Researcher: The target is a bacterial cytotoxin: MRVARDPQFIREFTALPKTMQERATQKLALFLENPRHPSLRVKKMEGRGNVWEARITRDYRFTFEIIGDLCKLRRIGTHDILKRP

The starting binder is a nanobody, numbered sequentially along its chain: QVQLQESGGGLVQPGGSLRLSCSASGSTSSIFEVGWYRQALGKQRELVANILLGLPANYIDSVKGRFTISRDNAKNMVYLQMNSLKPEDTAVYFCNAKAVGPRFGGRGSDYWGQGTQVTVSS

Predicted starting complex, target first:
Amino acid sequence: MRVARDPQFIREFTALPKTMQERATQKLALFLENPRHPSLRVKKMEGRGNVWEARITRDYRFTFEIIGDLCKLRRIGTHDILKRP
Amino acid sequence: QVQLQESGGGLVQPGGSLRLSCSASGSTSSIFEVGWYRQALGKQRELVANILLGLPANYIDSVKGRFTISRDNAKNMVYLQMNSLKPEDTAVYFCNAKAVGPRFGGRGSDYWGQGTQVTVSS
């Protein structure tokens, strides 16, 4: 597998509160090491093509796509990102 | 499937500088995180700095403002610039890389170099 991220993902990450950036980093590392970890609650989004979501905390999450052998990180933020994941 | 080799350690006086290098070879396109760890004699290995996916680097408080981690993906190099070195920075420094698994849903892998000694003494 390969990993990439959209420029929007980077902007949204840097806009998070610093304590949330630390938590997001821990969850992203866990996701990339072990995407099946139960705390991530990874699920495919219905009706959004090949877009998936994963949980950071109850209030924060990120979205990604799987394109062949590529995992592309798309959005990170509160539940509002699910309006345009 | 990733090999890491550190270099640049040595003996330096307090206040001095060193630049550590880490060369990565093998399946480097799968690497999602790079970092530097250190282990002082009689102590547990501790994180010093890391970079996840090119996001802003993370540093432990004791090295902020003095150390800079950077990554050159084209050369498969990771660096640690260490300035204003103190005797408490004396340790073996290890390069670390974490890689995604071969398939989505698979386990990633953790790779370590052999370490390079940094000694800060007058």

Where do they meet?

Modeller: Nanobody CDR1 and CDR2 face the target's helices around F13 and L32 and its strand at R5. CDR3 runs past target M1 and E33 to R36. Every structure and outcome here is computed, not measured.

Researcher: Mutations are always in the nanobody. What about L52S with L55I? L52 rests on target T25, L28 and A29, and L55 on target F13.

Modeller: The mutant scores far below the start, with no reliable pose. Serine probably leaves the helix face uncovered, though L55I may share the blame.

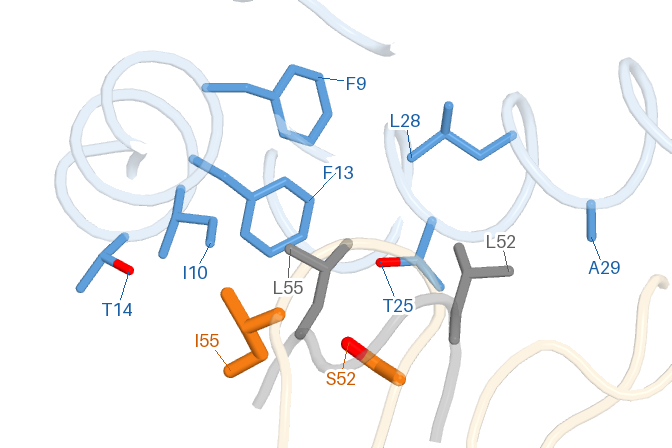
L52S and L55I near target F13, T25 and L28, with old side chains gray, new ones orange and target residues blue. Here and below, any dashes link polar atoms that lie close in one sampled model; only those that persist from model to model count as bonds in the text.

Researcher: And G54E? This glycine only grazes target R5.

Modeller: It is predicted to strengthen binding, and becomes the working design. E54 lies against R5 and forms a salt bridge, which seems to outweigh losing nanobody L53's backbone hydrogen bond to that arginine.

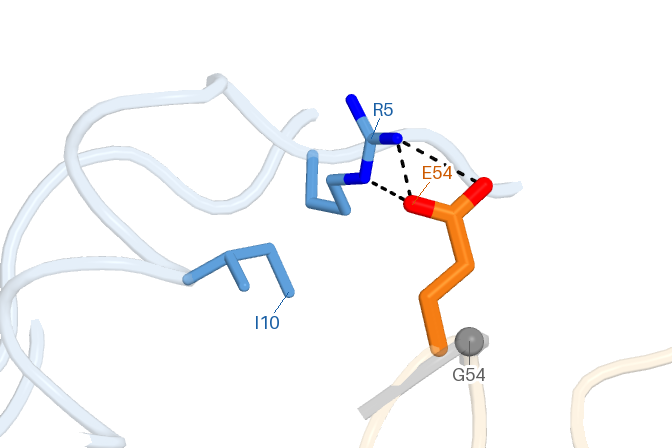
G54E with target R5 and I10.

Researcher: Take F32Y with V100A. F32 touches target L32 and E33, and V100 touches target M1 and L32.

Modeller: Computed binding barely moves, so neither is kept. Y32 retains only L32, and A100 only M1. A new salt bridge from nanobody R107 to target E33 may offset the lost packing.

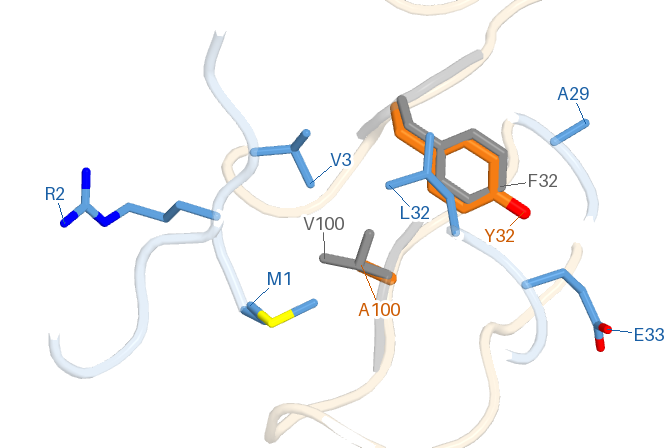
F32Y and V100A with target M1, L32 and E33.

Researcher: What do S29M and L53P do? S29 sits against target R2, and L53 against target V3 and L32.

Modeller: Computed binding goes down sharply, and no dependable pose emerges. Proline could distort CDR2, but the methionine's effect can't be separated out.

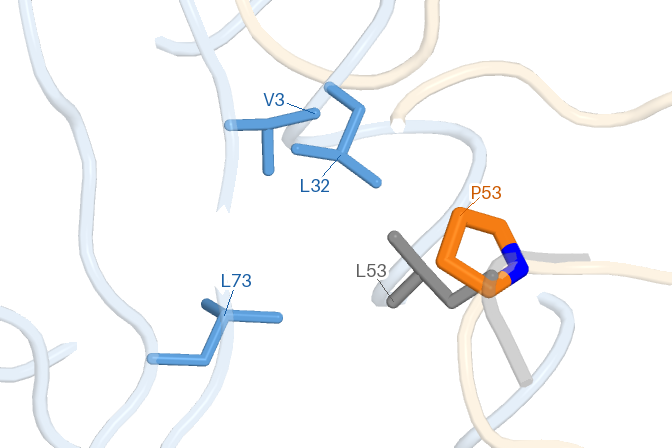
L53P, laid onto the earlier design's pose, with target V3, L32 and L73.

Researcher: Suppose L53Y replaces that same leucine, along with G101L. G101 makes a backbone hydrogen bond with target M1.

Modeller: This falls far below the working design in the predictions, and its placement is uncertain. Both mutations add bulk, and either might crowd the start of the target chain.

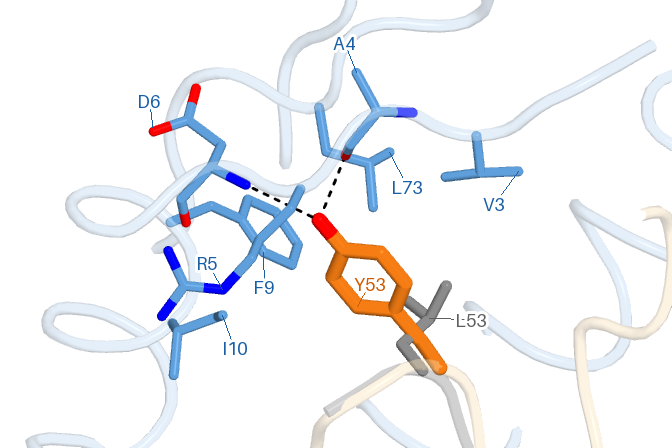
L53Y with target V3, R5 and F9.

Researcher: How about F104N? F104 nestles among target M1, F31, P35, W52, F64 and I66.

Modeller: It is predicted to weaken binding greatly. N104 merely brushes target R36, and nanobody P102, G105 and R107 lose their holds on M1, R36 and N34. A small polar side chain apparently can't fill the hydrophobic pocket that anchors this loop.

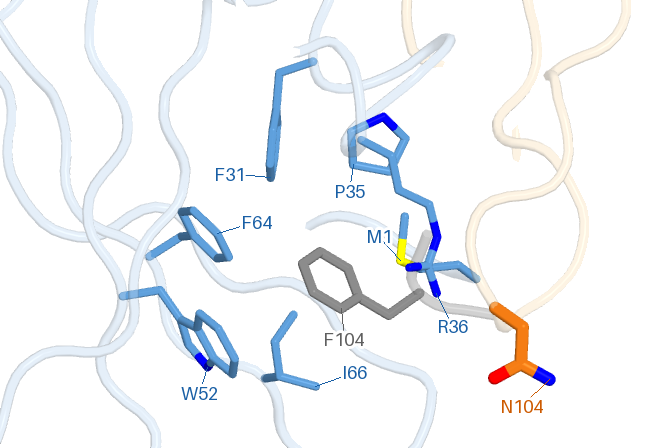
F104N with target F31, W52, F64 and I66.

Researcher: Then S30N with L55T? S30 hardly reaches target M1, while L55 leans on target F13.

Modeller: The mutant scores below the working design. Both contacts persist, and nanobody V100 even gains target V3, so the contacts don't explain it. Threonine may be a poorer hydrophobic partner for F13.

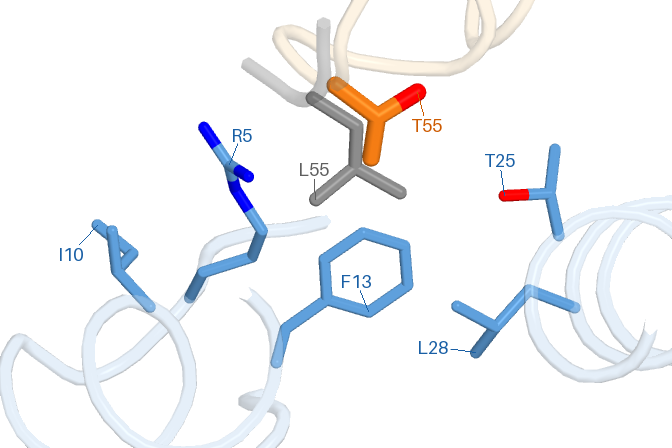
L55T with target F13, T25 and L28.

Researcher: Consider G101D and R103Y. G101 has its backbone bond to target M1, which R103 only skims.

Modeller: Computed binding goes down steeply. Those contacts survive, but nanobody F104 loses target W52 and nanobody R107 loses target N34. Either mutation may shift CDR3 in its seat.

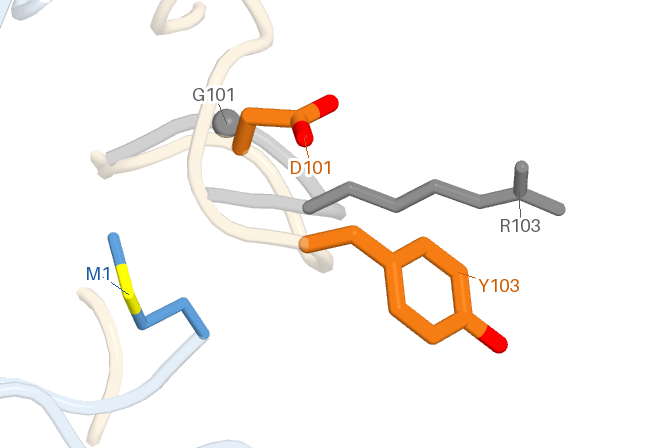
G101D and R103Y with target M1.

Researcher: What of E54D with V100L? E54 lies along target R5 in a salt bridge, and V100 touches target M1 and L32.

Modeller: The pair is predicted to strengthen binding, and both enter the working design. D54 keeps the bridge, while L100 extends to target R2 and V3. Nanobody L55 gains target T25, though P102 loses its backbone bond to M1. Fuller packing is a plausible cause, but neither mutation is isolated.

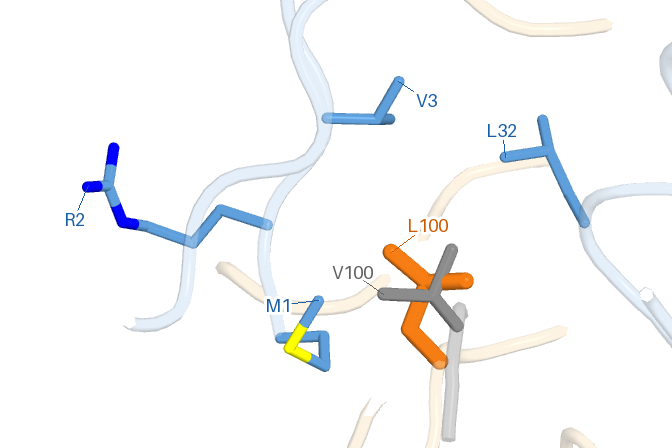
V100L with target M1, R2, V3 and L32.

Researcher: And L55M with G108D? L55 now touches target F13 and T25, and G108 bonds backbone to backbone with target E33.

Modeller: That scores far below the working design, without a trustworthy pose. Aspartate could strain the loop or repel E33, and methionine could fit less well than leucine.

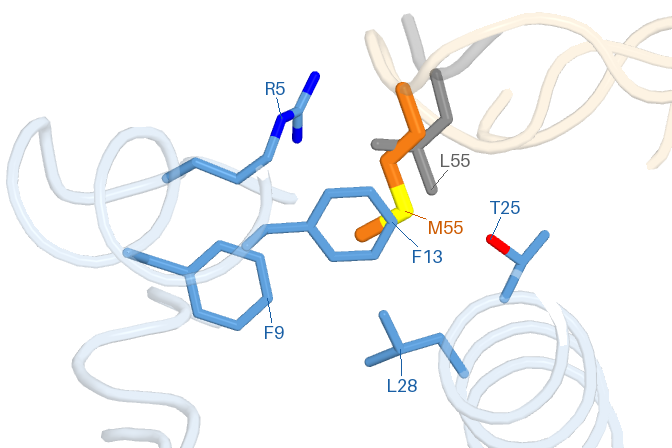
L55M with target F13, T25 and L28.

Researcher: How do S29T and F32H fare? S29 grazes target R2, and F32 covers target L32 and E33.

Modeller: Down goes computed binding. T29 still grazes R2, H32 keeps only L32, and nanobody L55 loses target T25. Histidine's greater polarity may matter, since tyrosine also lost E33 without an overall drop.

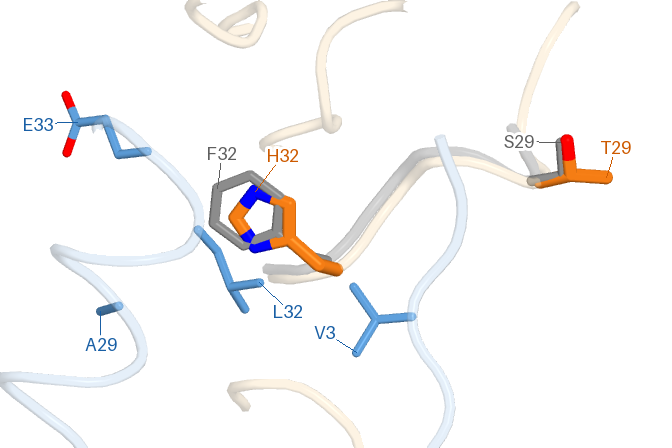
F32H and S29T with target A29, L32 and E33.

Researcher: What about L52F alone, where the leucine meets target T25, L28 and A29?

Modeller: It is predicted to weaken binding substantially. F52 adds target L32, and nanobody L53 regains its bond to R5. Nanobody L55 loses T25, and D110 no longer sits near the like-charged target E33. These mostly favorable changes don't account for the drop.

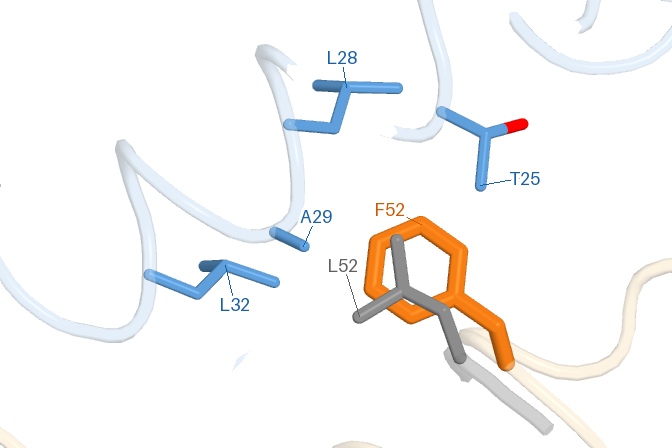
L52F with target T25, L28, A29 and L32.

Researcher: And P102T? The proline makes only glancing contact with target M1.

Modeller: It scores level with the working design and isn't kept. T102 is equally peripheral, and nanobody F104 loses target P35 at no evident cost. Proline seems dispensable here.

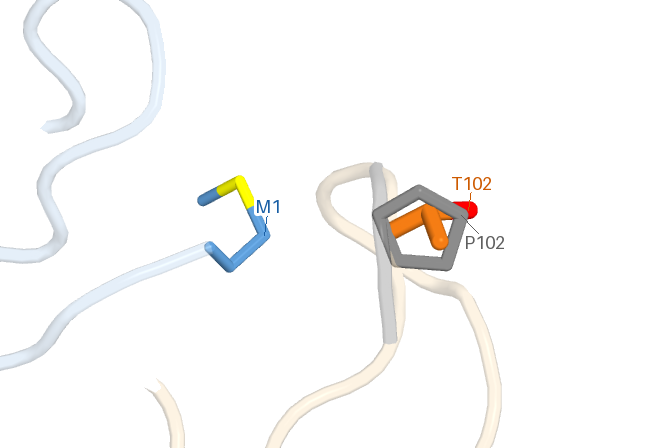
P102T with target M1.

Researcher: Take F32Y with N58S. F32 touches target L32 and E33, and N58 has no lasting target contact.

Modeller: Computed binding is about unchanged, so the working design stands. Y32 again keeps only L32, S58 stays clear, and nanobody D110 is no longer close to E33. Tyrosine appears tolerated.

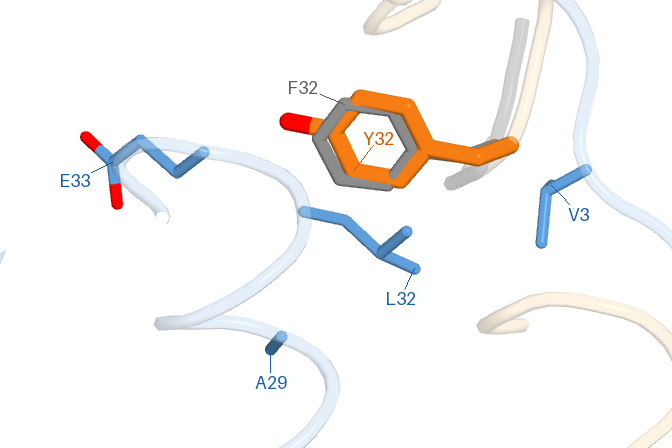
F32Y with target A29, L32 and E33.

Researcher: What if L52F comes with G106E? L52 rests on target T25, L28 and A29, and G106 brushes target E33 and P35.

Modeller: This mutant scores above the working design and replaces it. F52 again adds target L32, while E106 just skims P35. Nanobody L53 loses V3 and L32, and F104 loses P35. Since L52F alone fared badly, G106E makes the difference alongside F52, but the contacts don't show how.

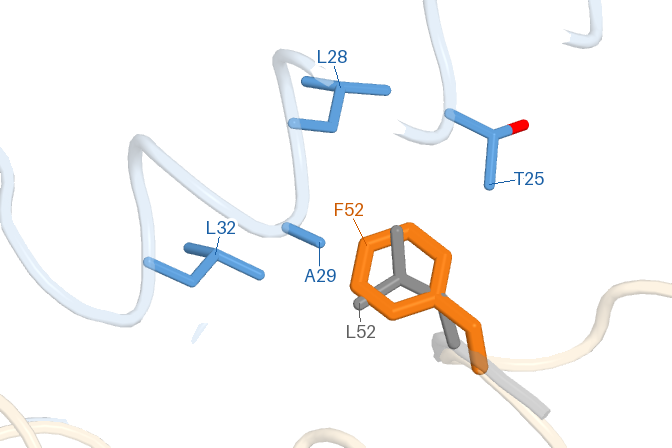
L52F with target T25, L28, A29 and L32.

Researcher: How about S30T with L100V? S30 now hydrogen-bonds to target M1's backbone, and L100 spans target M1, R2, V3 and L32.

Modeller: Predicted binding holds steady, and neither carries forward. V100 keeps only V3 and L32, while T30 touches R2 and V3 and bonds to the backbones of M1 and V3. Nanobody S29 trades R2 for a bond to M1, and P102 regains its own. Gains and losses may cancel.

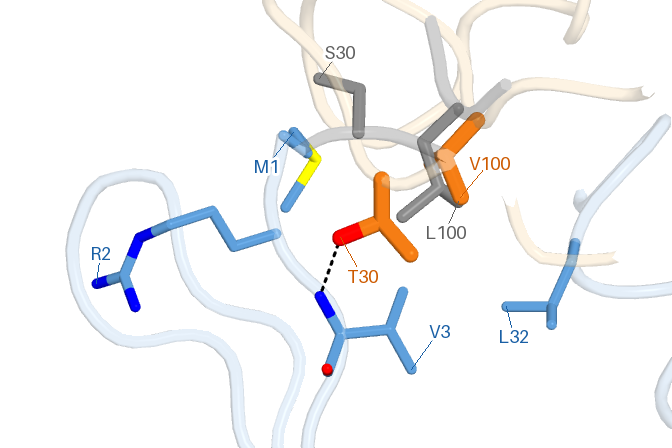
L100V and S30T with target M1, R2, V3 and L32.

Researcher: And F52W with L53R? F52 covers target T25, L28, A29 and L32, and L53 now lies against target R5.

Modeller: They are predicted to weaken binding severely, leaving no credible pose. Tryptophan may be too large, or the new arginine may repel R5.

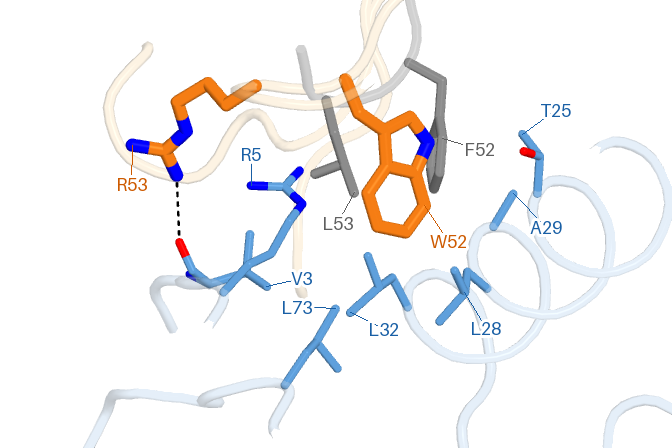
F52W and L53R with target R5, L28 and L32.

Researcher: Which design is best overall?

Modeller: The one carrying L52F, G54D, V100L and G106E. It scores far above the start, with a confidently modelled interface: QVQLQESGGGLVQPGGSLRLSCSASGSTSSIFEVGWYRQALGKQRELVANIFLDLPANYIDSVKGRFTISRDNAKNMVYLQMNSLKPEDTAVYFCNAKALGPRFGERGSDYWGQGTQVTVSS

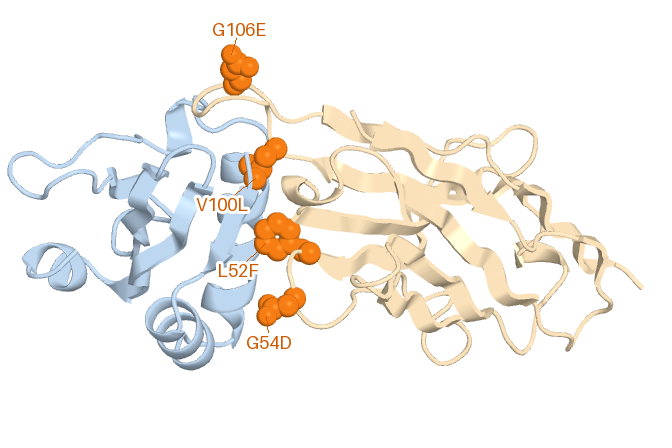
The final complex, with the target pale blue, the nanobody pale orange and side chains that differ from the start as orange spheres.

Researcher: So what does this target want from a binder?

Modeller: The predictions favor phenylalanine at nanobody 104, in the pocket lined by target F31, W52, F64 and I66, and an acid at 54 facing target R5. They favor hydrophobic cover for the helices: leucine at 55, phenylalanine or tyrosine at 32, and at 52 either leucine or phenylalanine, the latter paired with E106. Position 100 suits leucine or valine against the target's first residues and L32.

They also favor retaining L53 and the glycines at 101 and 108, whose backbones bond to target M1 and E33, although every replacement there came with a second mutation. The clearest things to avoid are a small polar residue at 104 and F52 without E106.